A lone arginine stands among the acidic and hydrophobic side chains at the C-terminal end of a DUF4351 domain-containing protein from Clostridium. This largely helical patch is the target site for an antibody Fv. The structures and binding outcomes described here come from computational prediction, and none has been measured.

Target: MTDLGKSLIQEGIEKGKAEGIEEGKAELLIKQLMKKFKKVPNEYKEKIKTLPKETIELIAIDIFELNSVEELERYF

Starting design: VH: EVQLVQSGAEVKKPGESLKISCKGSGYSFTSYYIGWVRQMPGKGLEWMGIIYPGDSGTRYSPSFQGQVTISADKSISTAYLQWSSLKASDTAMYYCARLADKETYYEFWGQGTLVTVSS VL: DIQMTQSPSSLSASVGDRVTITCRASQSIYSFLNWYQQKPGKAPKLLIYAASNLQSGVPSRFSGSGSGTDFTLTISSLQPEDFATYYCQQQTLKRATFGQGTKVEVK

The predicted pose of the binder on its target:
């Protein structure tokens, strides 16, 4: 196995970890929203899964100031 | 060019009502958040609250909740800050500011409205 | 609520000095931290957004760094027009807090 081949394998492992962390952040946010609002429309759950990391972080800071699930529209 | 033009200076007595304005131009007024910031004489900046004129959604700082009303009239592209009964401690400079598009920083600021409340 | 603590509250400096101002948040705000400059009688002016991004038209001697709870504004070589008060600010769509301000005065 070439040194280039080993480098590409390690790069793939690190990319997979980063993507898993982002997906975990979205799932955690969805769980927190369901705990707060009891119901979160599936449409919103699917949108949250596609949000950039920064937007997920923004919602996470504001979550306790949301008065309704519909306010999530401002983040999309 | 984006502009926020605030109403002129006010001299009031305690107990009087007041509504000051912030007119936005050069952009789609209903698509951007407008925030209000107080600066008491010789003091720092204090965030009062924010409004999204598109749906009139408002959020107040806990320190200002129940003390002022933030509103907007989208037909004339104007945001408002209003007191039902002024106190001497309301003497301050008041700024309106607009967030950048889909961002969390105030890119444009009004010139300020000086409010003086004294006997 | 999120508290923002600036340090120092004031400092004296000479033209050409390197100036460093720090800001601490009471909880993680990720990179949702802005820096503003204010001169007497004027509205605040945005310098840095999202912790480290230089606003258009702001001289490159200004820089920002940090994430989480600890943030720094640096002026690499102070100019006469940089004597002013500087504010850090946490801002989201629902929450915002300014630091107390740092006054930079001529020595």
């Amino acid at each position: 196995m070439t040194d280039l081949g080993k480098s590409l394998i390690q790069e793939g492992i690190e990319k997979g970890k980063a993507e898993g962390i982002e997906e975990g952040k979205a799932e955690l946010l969805i769980k927190q929203l369901m705990k707060k609002f009891k119901k979160v429309p599936n449409e919103y759950k699917e949108k949250i899964k596609t949000l950039p990391k920064e937007t997920i972080e923004l919602i996470a800071i504001d979550i306790f100031e949301l008065n309704s699930v519909e306010e999530l529209e401002r983040y999309f | 060019e984006v502009q926020l033009v605030q109403s002129g200076a006010e001299v009031k007595k305690p107990g009087e009502s007041l509504k000051i304005s912030c007119k936005g131009s050069g952009y789609s007024f209903t698509s951007y958040y407008i925030g209000w910031v107080r600066q008491m004489p010789g003091k720092g900046l204090e965030w009062m609250g924010i409004i999204y004129p598109g749906d009139s959604g408002t959020r107040y700082s806990p320190s200002f909740q129940g003390q002022v009303t933030i509103s907007a009239d989208k037909s004339i592209s104007t945001a408002y800050l209003q007191w039902s009964s002024l106190k001497a401690s309301d003497t301050a400079m008041y700024y309106c500011a607009r967030l950048a598009d889909k961002e969390t920083y105030y890119e444009f600021w009004g010139q300020g409205t000086l409010v003086t409340v004294s006997s | 609520d999120i508290q923002m603590t600036q340090s120092p509250s004031s400092l004296s400096a000479s033209v050409g000095d390197r100036v460093t101002i720090t800001c601490r948040a009471s909880q993680s705000i990720y990179s949702f931290l802005n820096w503003y400059q204010q001169k007497p009688g004027k509205a605040p002016k945005l310098l840095i957004y999202a912790a480290s991004n230089l606003q258009s038209g702001v001289p490159s001697r200004f820089s920002g760094s940090g994430s989480g709870t600890d943030f720094t504004l640096t002026i690499s070589s102070l100019q006469p027009e940089d004597f002013a008060t500087y504010y850090c600010q946490q801002q989201t769509l629902k929450r915002a807090t300014f630091g107390q301000g740092t006054k930079v005065e001529v020595k």

Numbering is sequential along each chain. Antibody residues are marked VH or VL, and all others belong to the target. Initially, VL Tyr30 and Phe32 lie against the helix bearing Glu57 and Ile61, while the third VL binding loop, CDR-L3, reaches across Leu58, Asp62 and Glu65. VH Tyr52 meets the arginine, Arg74. Each step mutates the working design, the best so far, and is judged against it.

The first step, VH p.Tyr33Asp, gives a predicted binder about as good as the working design. The tyrosine, in CDR-H1, only grazes Arg74, whereas aspartate forms a salt bridge with it. The cost of stripping water from the charges may offset their attraction. Tyrosine stays.

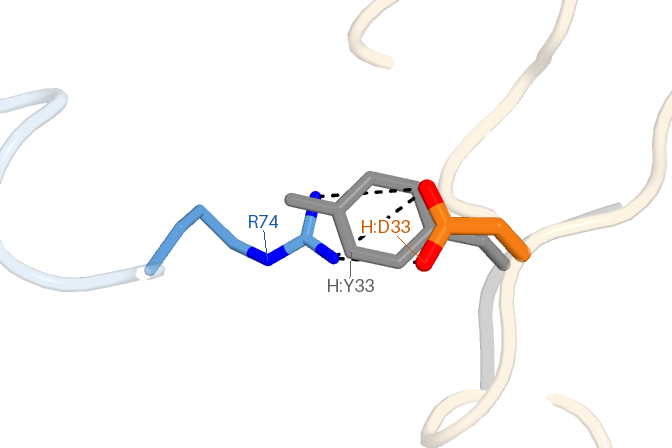
VH p.Tyr33Asp beside Arg74, with the old side chain in gray, the new one in orange and target residues in blue. Throughout, dashed lines are the polar contacts of just the one model drawn; the text counts only contacts that most of the models share.

For VL p.Leu93Ser, the predicted consequence is a large loss in complex formation. This CDR-L3 leucine rests against Leu58, Arg74 and Tyr75, and its backbone hydrogen-bonds to Asp62. With serine, no reliable pose emerges. A small polar side chain presumably cannot fill the same space.

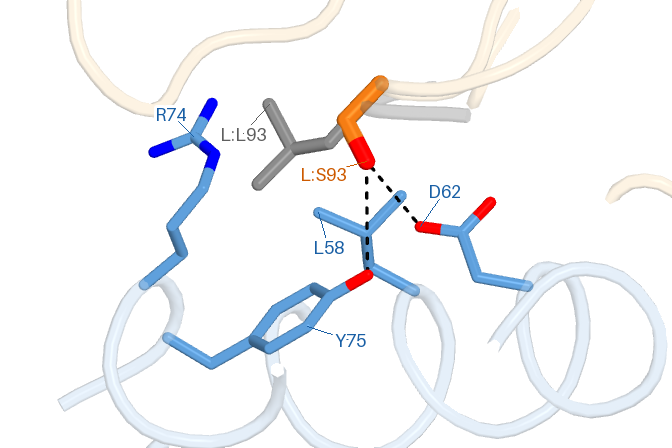
VL p.Leu93Ser with Leu58, Asp62, Arg74 and Tyr75.

On VH p.Tyr52Asp, the computed verdict is impaired binding. In CDR-H2, a ring lying against Arg74 gives way to a salt bridge, and VH Tyr33 now leans on the arginine. Apparently neither makes up for the ring, which can engage both the guanidinium group and its aliphatic stem.

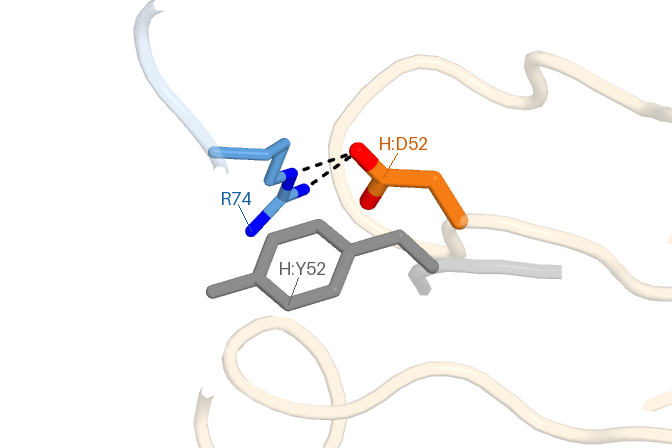
VH p.Tyr52Asp beside Arg74.

The VH p.Arg59Ser variant is predicted to bind the target better and becomes the working design. The CDR-H2 arginine packs against Glu65 and forms a salt bridge with it, while serine makes no lasting contact. The contacts do not explain the gain, although relief of crowding near the basic CDR-L3 is conceivable.

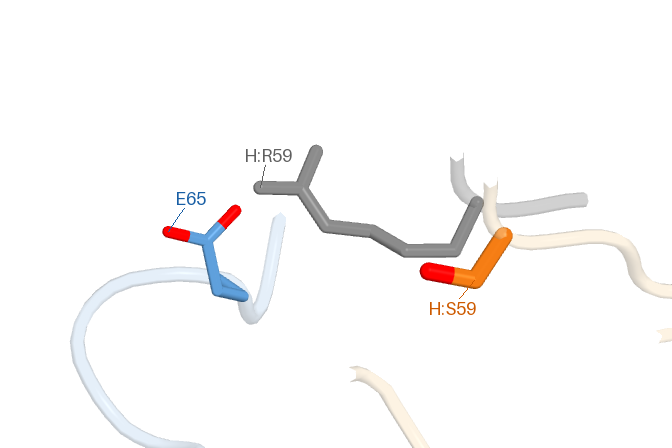
VH p.Arg59Ser beside Glu65.

VH p.Tyr33Phe brings a large predicted loss. Phenylalanine settles against Arg74, which tyrosine only brushes, so closer contact is no guide here. The missing hydroxyl is the sole chemical difference, suggesting that this position benefits from a polar group.

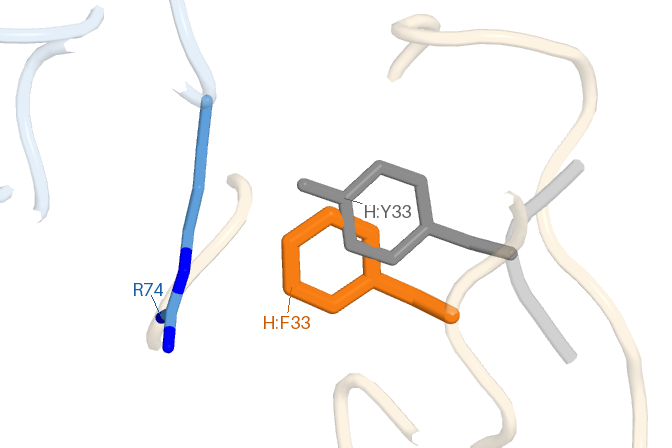
VH p.Tyr33Phe beside Arg74.

With VL p.Lys94Arg, binding is predicted to be impaired. The CDR-L3 lysine contacts Asp62, Glu65 and Leu66, forms a salt bridge with Glu71, and hydrogen-bonds through its backbone to Asp62. Arginine keeps the salt bridge and adds a hydrogen bond to the Glu65 backbone, but loses the Leu66 contact and the backbone bond to Asp62. Its broader tip may unseat the loop.

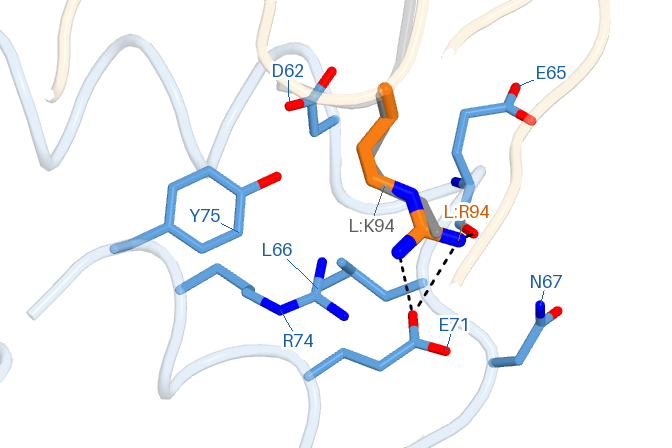
VL p.Lys94Arg with Asp62, Glu65, Leu66 and Glu71.

The VH p.Tyr33Trp variant is a far worse predicted binder than the working design. Like phenylalanine, tryptophan lies against Arg74 more fully than tyrosine does. It also lacks an oxygen to accept hydrogen bonds, which both tyrosine and aspartate offer.

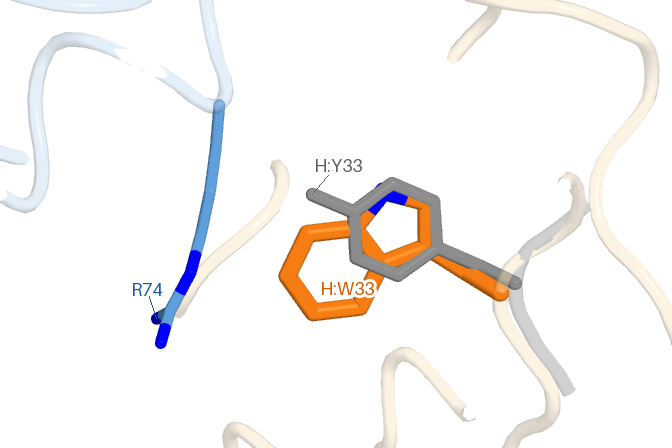
VH p.Tyr33Trp beside Arg74.

The computed consequence of VL p.Gln90Asn is a gain, and the mutation joins VH p.Arg59Ser in the working design. Glutamine, near the base of CDR-L3, scarcely reaches Ile61, and the shorter asparagine has no consistent target contact. The benefit is probably indirect, perhaps through the shape of the loop.

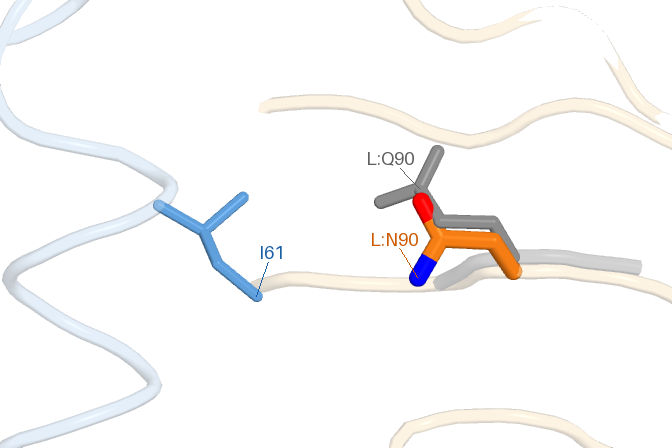
VL p.Gln90Asn beside Ile61.

For VL p.Tyr30Leu, the verdict is severely impaired binding in the model. The CDR-L1 tyrosine covers Glu57 and Ile61, and the leucine variant has no dependable pose. Hydrophobicity alone seems insufficient on this mixed surface, which may suit a flat ring with a polar tip.

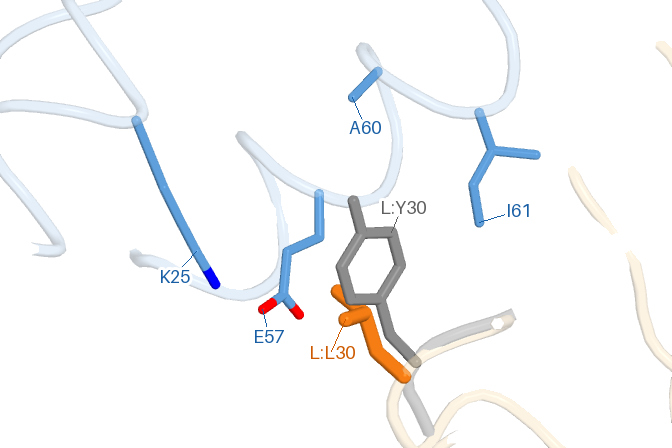
VL p.Tyr30Leu, overlaid on the earlier design's pose, with Glu57, Ala60 and Ile61.

VL p.Arg95Glu yields a far poorer predicted binder. This CDR-L3 arginine initially touches Ile61 and Glu65 and hydrogen-bonds to the Ile61 backbone; in the working design it lies against Glu65 in a salt bridge. The glutamate variant cannot be placed with confidence, plausibly because attraction turns to repulsion.

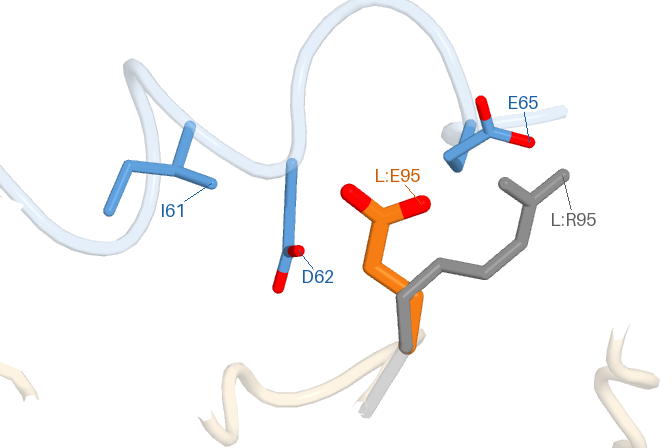
VL p.Arg95Glu, overlaid on the earlier design's pose, with Ile61, Asp62 and Glu65.

VL p.Leu93Val causes a large loss in modelled binding. Valine preserves the backbone hydrogen bond to Asp62 and the contacts with Leu58 and Tyr75, but no longer meets Arg74. One carbon shorter and branched nearer the backbone, it seems unable to span all of leucine's partners.

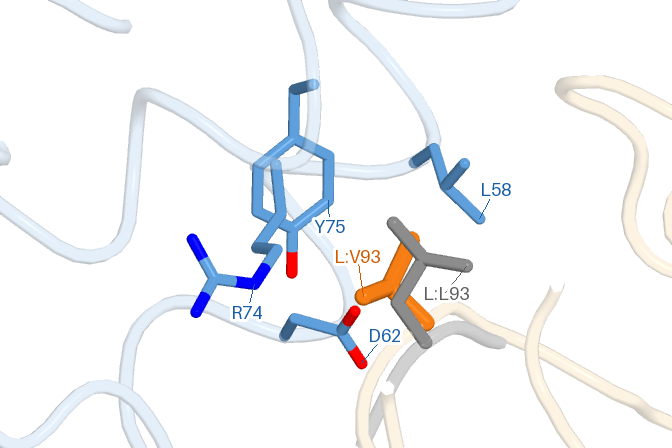
VL p.Leu93Val with Leu58, Asp62, Arg74 and Tyr75.

The computed verdict on VL p.Leu93Glu is strongly impaired binding. Leucine's fit among Leu58, Arg74 and Tyr75 is replaced by an uncertain pose. Although Arg74 could offer a countercharge, a carboxylate is probably ill suited to a hydrophobic niche beside Asp62.

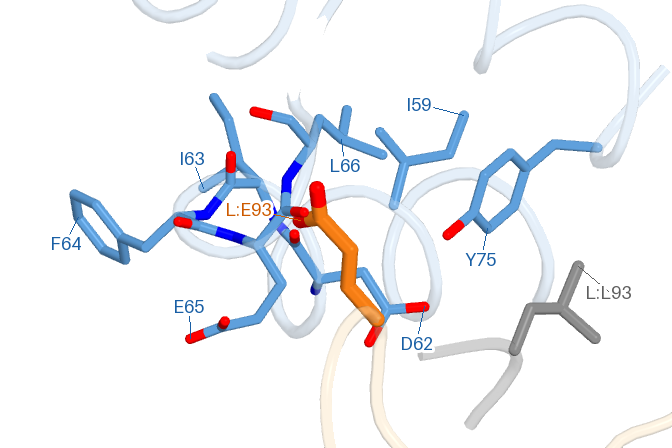
VL p.Leu93Glu, overlaid on the earlier design's pose, with Asp62, Glu65, Leu66 and Tyr75.

The VL p.Thr92Arg variant is predicted to bind far worse than the working design. The CDR-L3 threonine nestles against Leu58, Ile61 and Asp62, hydrogen-bonding to the last. Arginine leaves no trustworthy pose. Its charge complements the acidic surroundings, but its bulk probably does not fit.

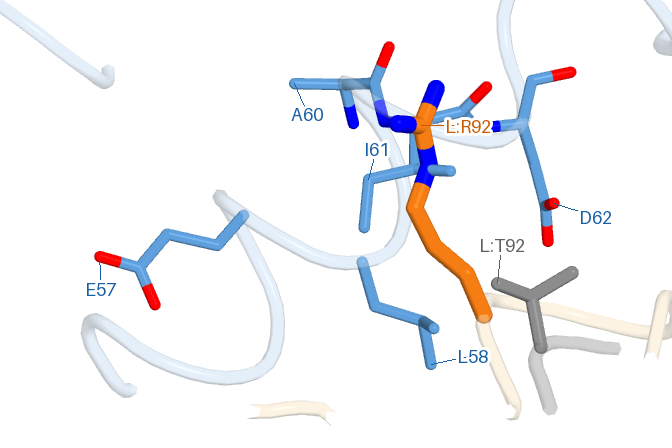
VL p.Thr92Arg, overlaid on the earlier design's pose, with Leu58, Ile61 and Asp62.

Revisiting VH p.Tyr33Phe, now with VL Asn90 present, produces a predicted loss, though a smaller one than before. Here both tyrosine and phenylalanine rest against Arg74. In the variant, however, VH Tyr52 loses its contact with that arginine, and VL Lys94 comes close to it, like charge to like. The hydroxyl may help organize this corner.

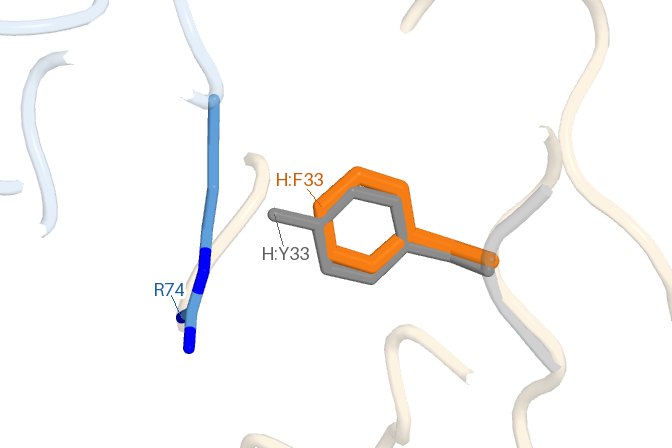
VH p.Tyr33Phe beside Arg74.

VL p.Thr92Pro is judged by the model to impair binding severely. No convincing pose replaces threonine's contacts with Leu58, Ile61 and Asp62. Proline is compact, but it cannot donate a hydrogen bond and it constrains the backbone, either of which could disrupt the loop's fit.

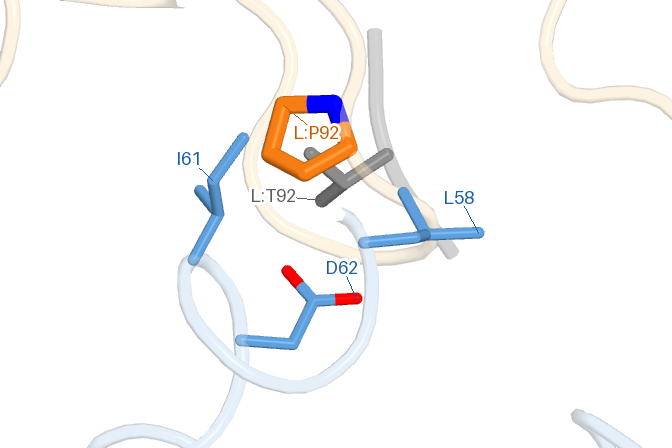
VL p.Thr92Pro, overlaid on the earlier design's pose, with Leu58, Ile61 and Asp62.

VH p.Tyr52Phe gives about as good a predicted binder as the working design, which keeps its tyrosine. Both rings lie against Arg74. Together with the aspartate result, this suggests that the ring matters here and the hydroxyl is dispensable, unlike at VH position 33.

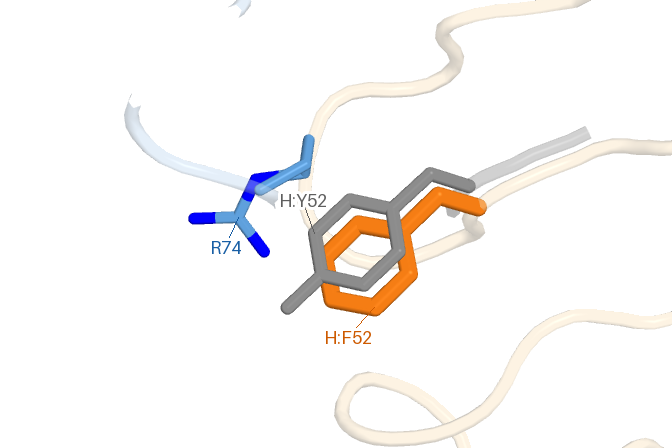
VH p.Tyr52Phe beside Arg74.

For VL p.Leu93Ile, the computed consequence is a large loss. Isoleucine retains Arg74, Tyr75 and the backbone bond to Asp62 but lets go of Leu58, and VL Lys94 loses a hydrogen bond that it now makes to the Glu65 backbone. Since the two side chains are isomers, the position of the branch appears decisive.

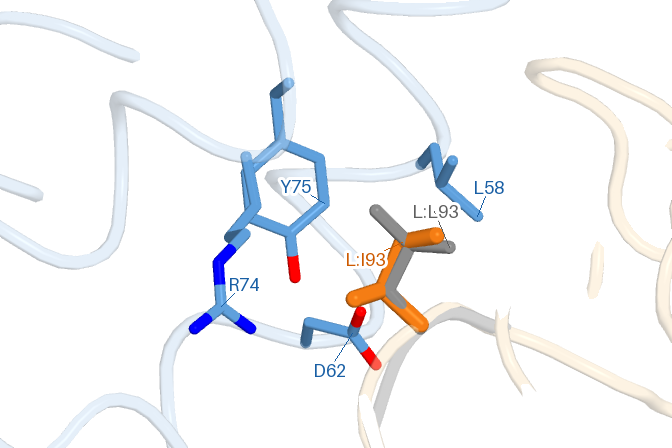
VL p.Leu93Ile with Leu58, Asp62, Arg74 and Tyr75.

The best design overall carries VH p.Arg59Ser and VL p.Gln90Asn. It is predicted to bind far better than the starting design, with a confidently modelled interface.

Final design: VH: EVQLVQSGAEVKKPGESLKISCKGSGYSFTSYYIGWVRQMPGKGLEWMGIIYPGDSGTSYSPSFQGQVTISADKSISTAYLQWSSLKASDTAMYYCARLADKETYYEFWGQGTLVTVSS VL: DIQMTQSPSSLSASVGDRVTITCRASQSIYSFLNWYQQKPGKAPKLLIYAASNLQSGVPSRFSGSGSGTDFTLTISSLQPEDFATYYCQNQTLKRATFGQGTKVEVK

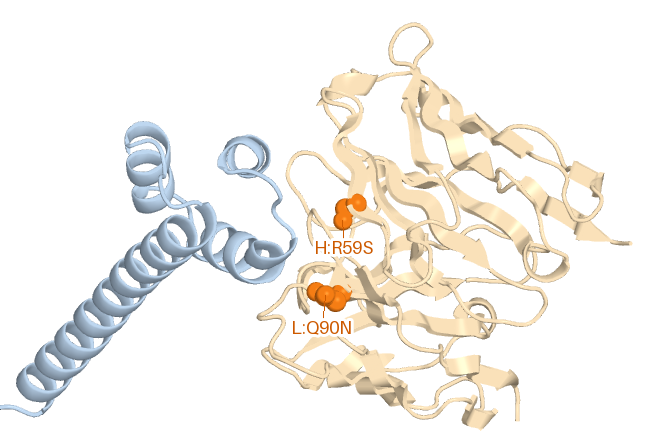
The whole final complex, with the target in pale blue, the binder in pale orange and the side chains that differ from the start as orange spheres.

For this target, the predictions favor a closely fitted CDR-L3. VL position 92 suits a small hydrogen-bonding threonine beside Asp62, and position 93 a leucine that reaches Leu58, Arg74 and Tyr75 together. Lysine at VL 94 and arginine at VL 95 answer Glu71 and Glu65. VL Tyr30 covers Glu57 and Ile61, flanked by VL Phe32 and VH Thr104, whose contacts along the same helix are untested by mutation.

Around Arg74, the predictions favor an aromatic ring at VH 52 and tyrosine at VH 33, where aspartate is also tolerated in the starting design. VH Asp55, likewise untested, supplies a salt bridge in the final model. At VH 59 and VL 90, the shorter serine and asparagine are preferred, although neither holds a target contact.

The models disfavor shortening, rebranching or charging VL Leu93, placing bulk or proline at VL 92, broadening VL Lys94 and reversing the charge at VL 95. They also argue against giving up the ring at VL 30 or VH 52, or using a ring without a hydroxyl at VH 33. Even on so charged a surface, an added salt bridge is no guarantee of better predicted binding.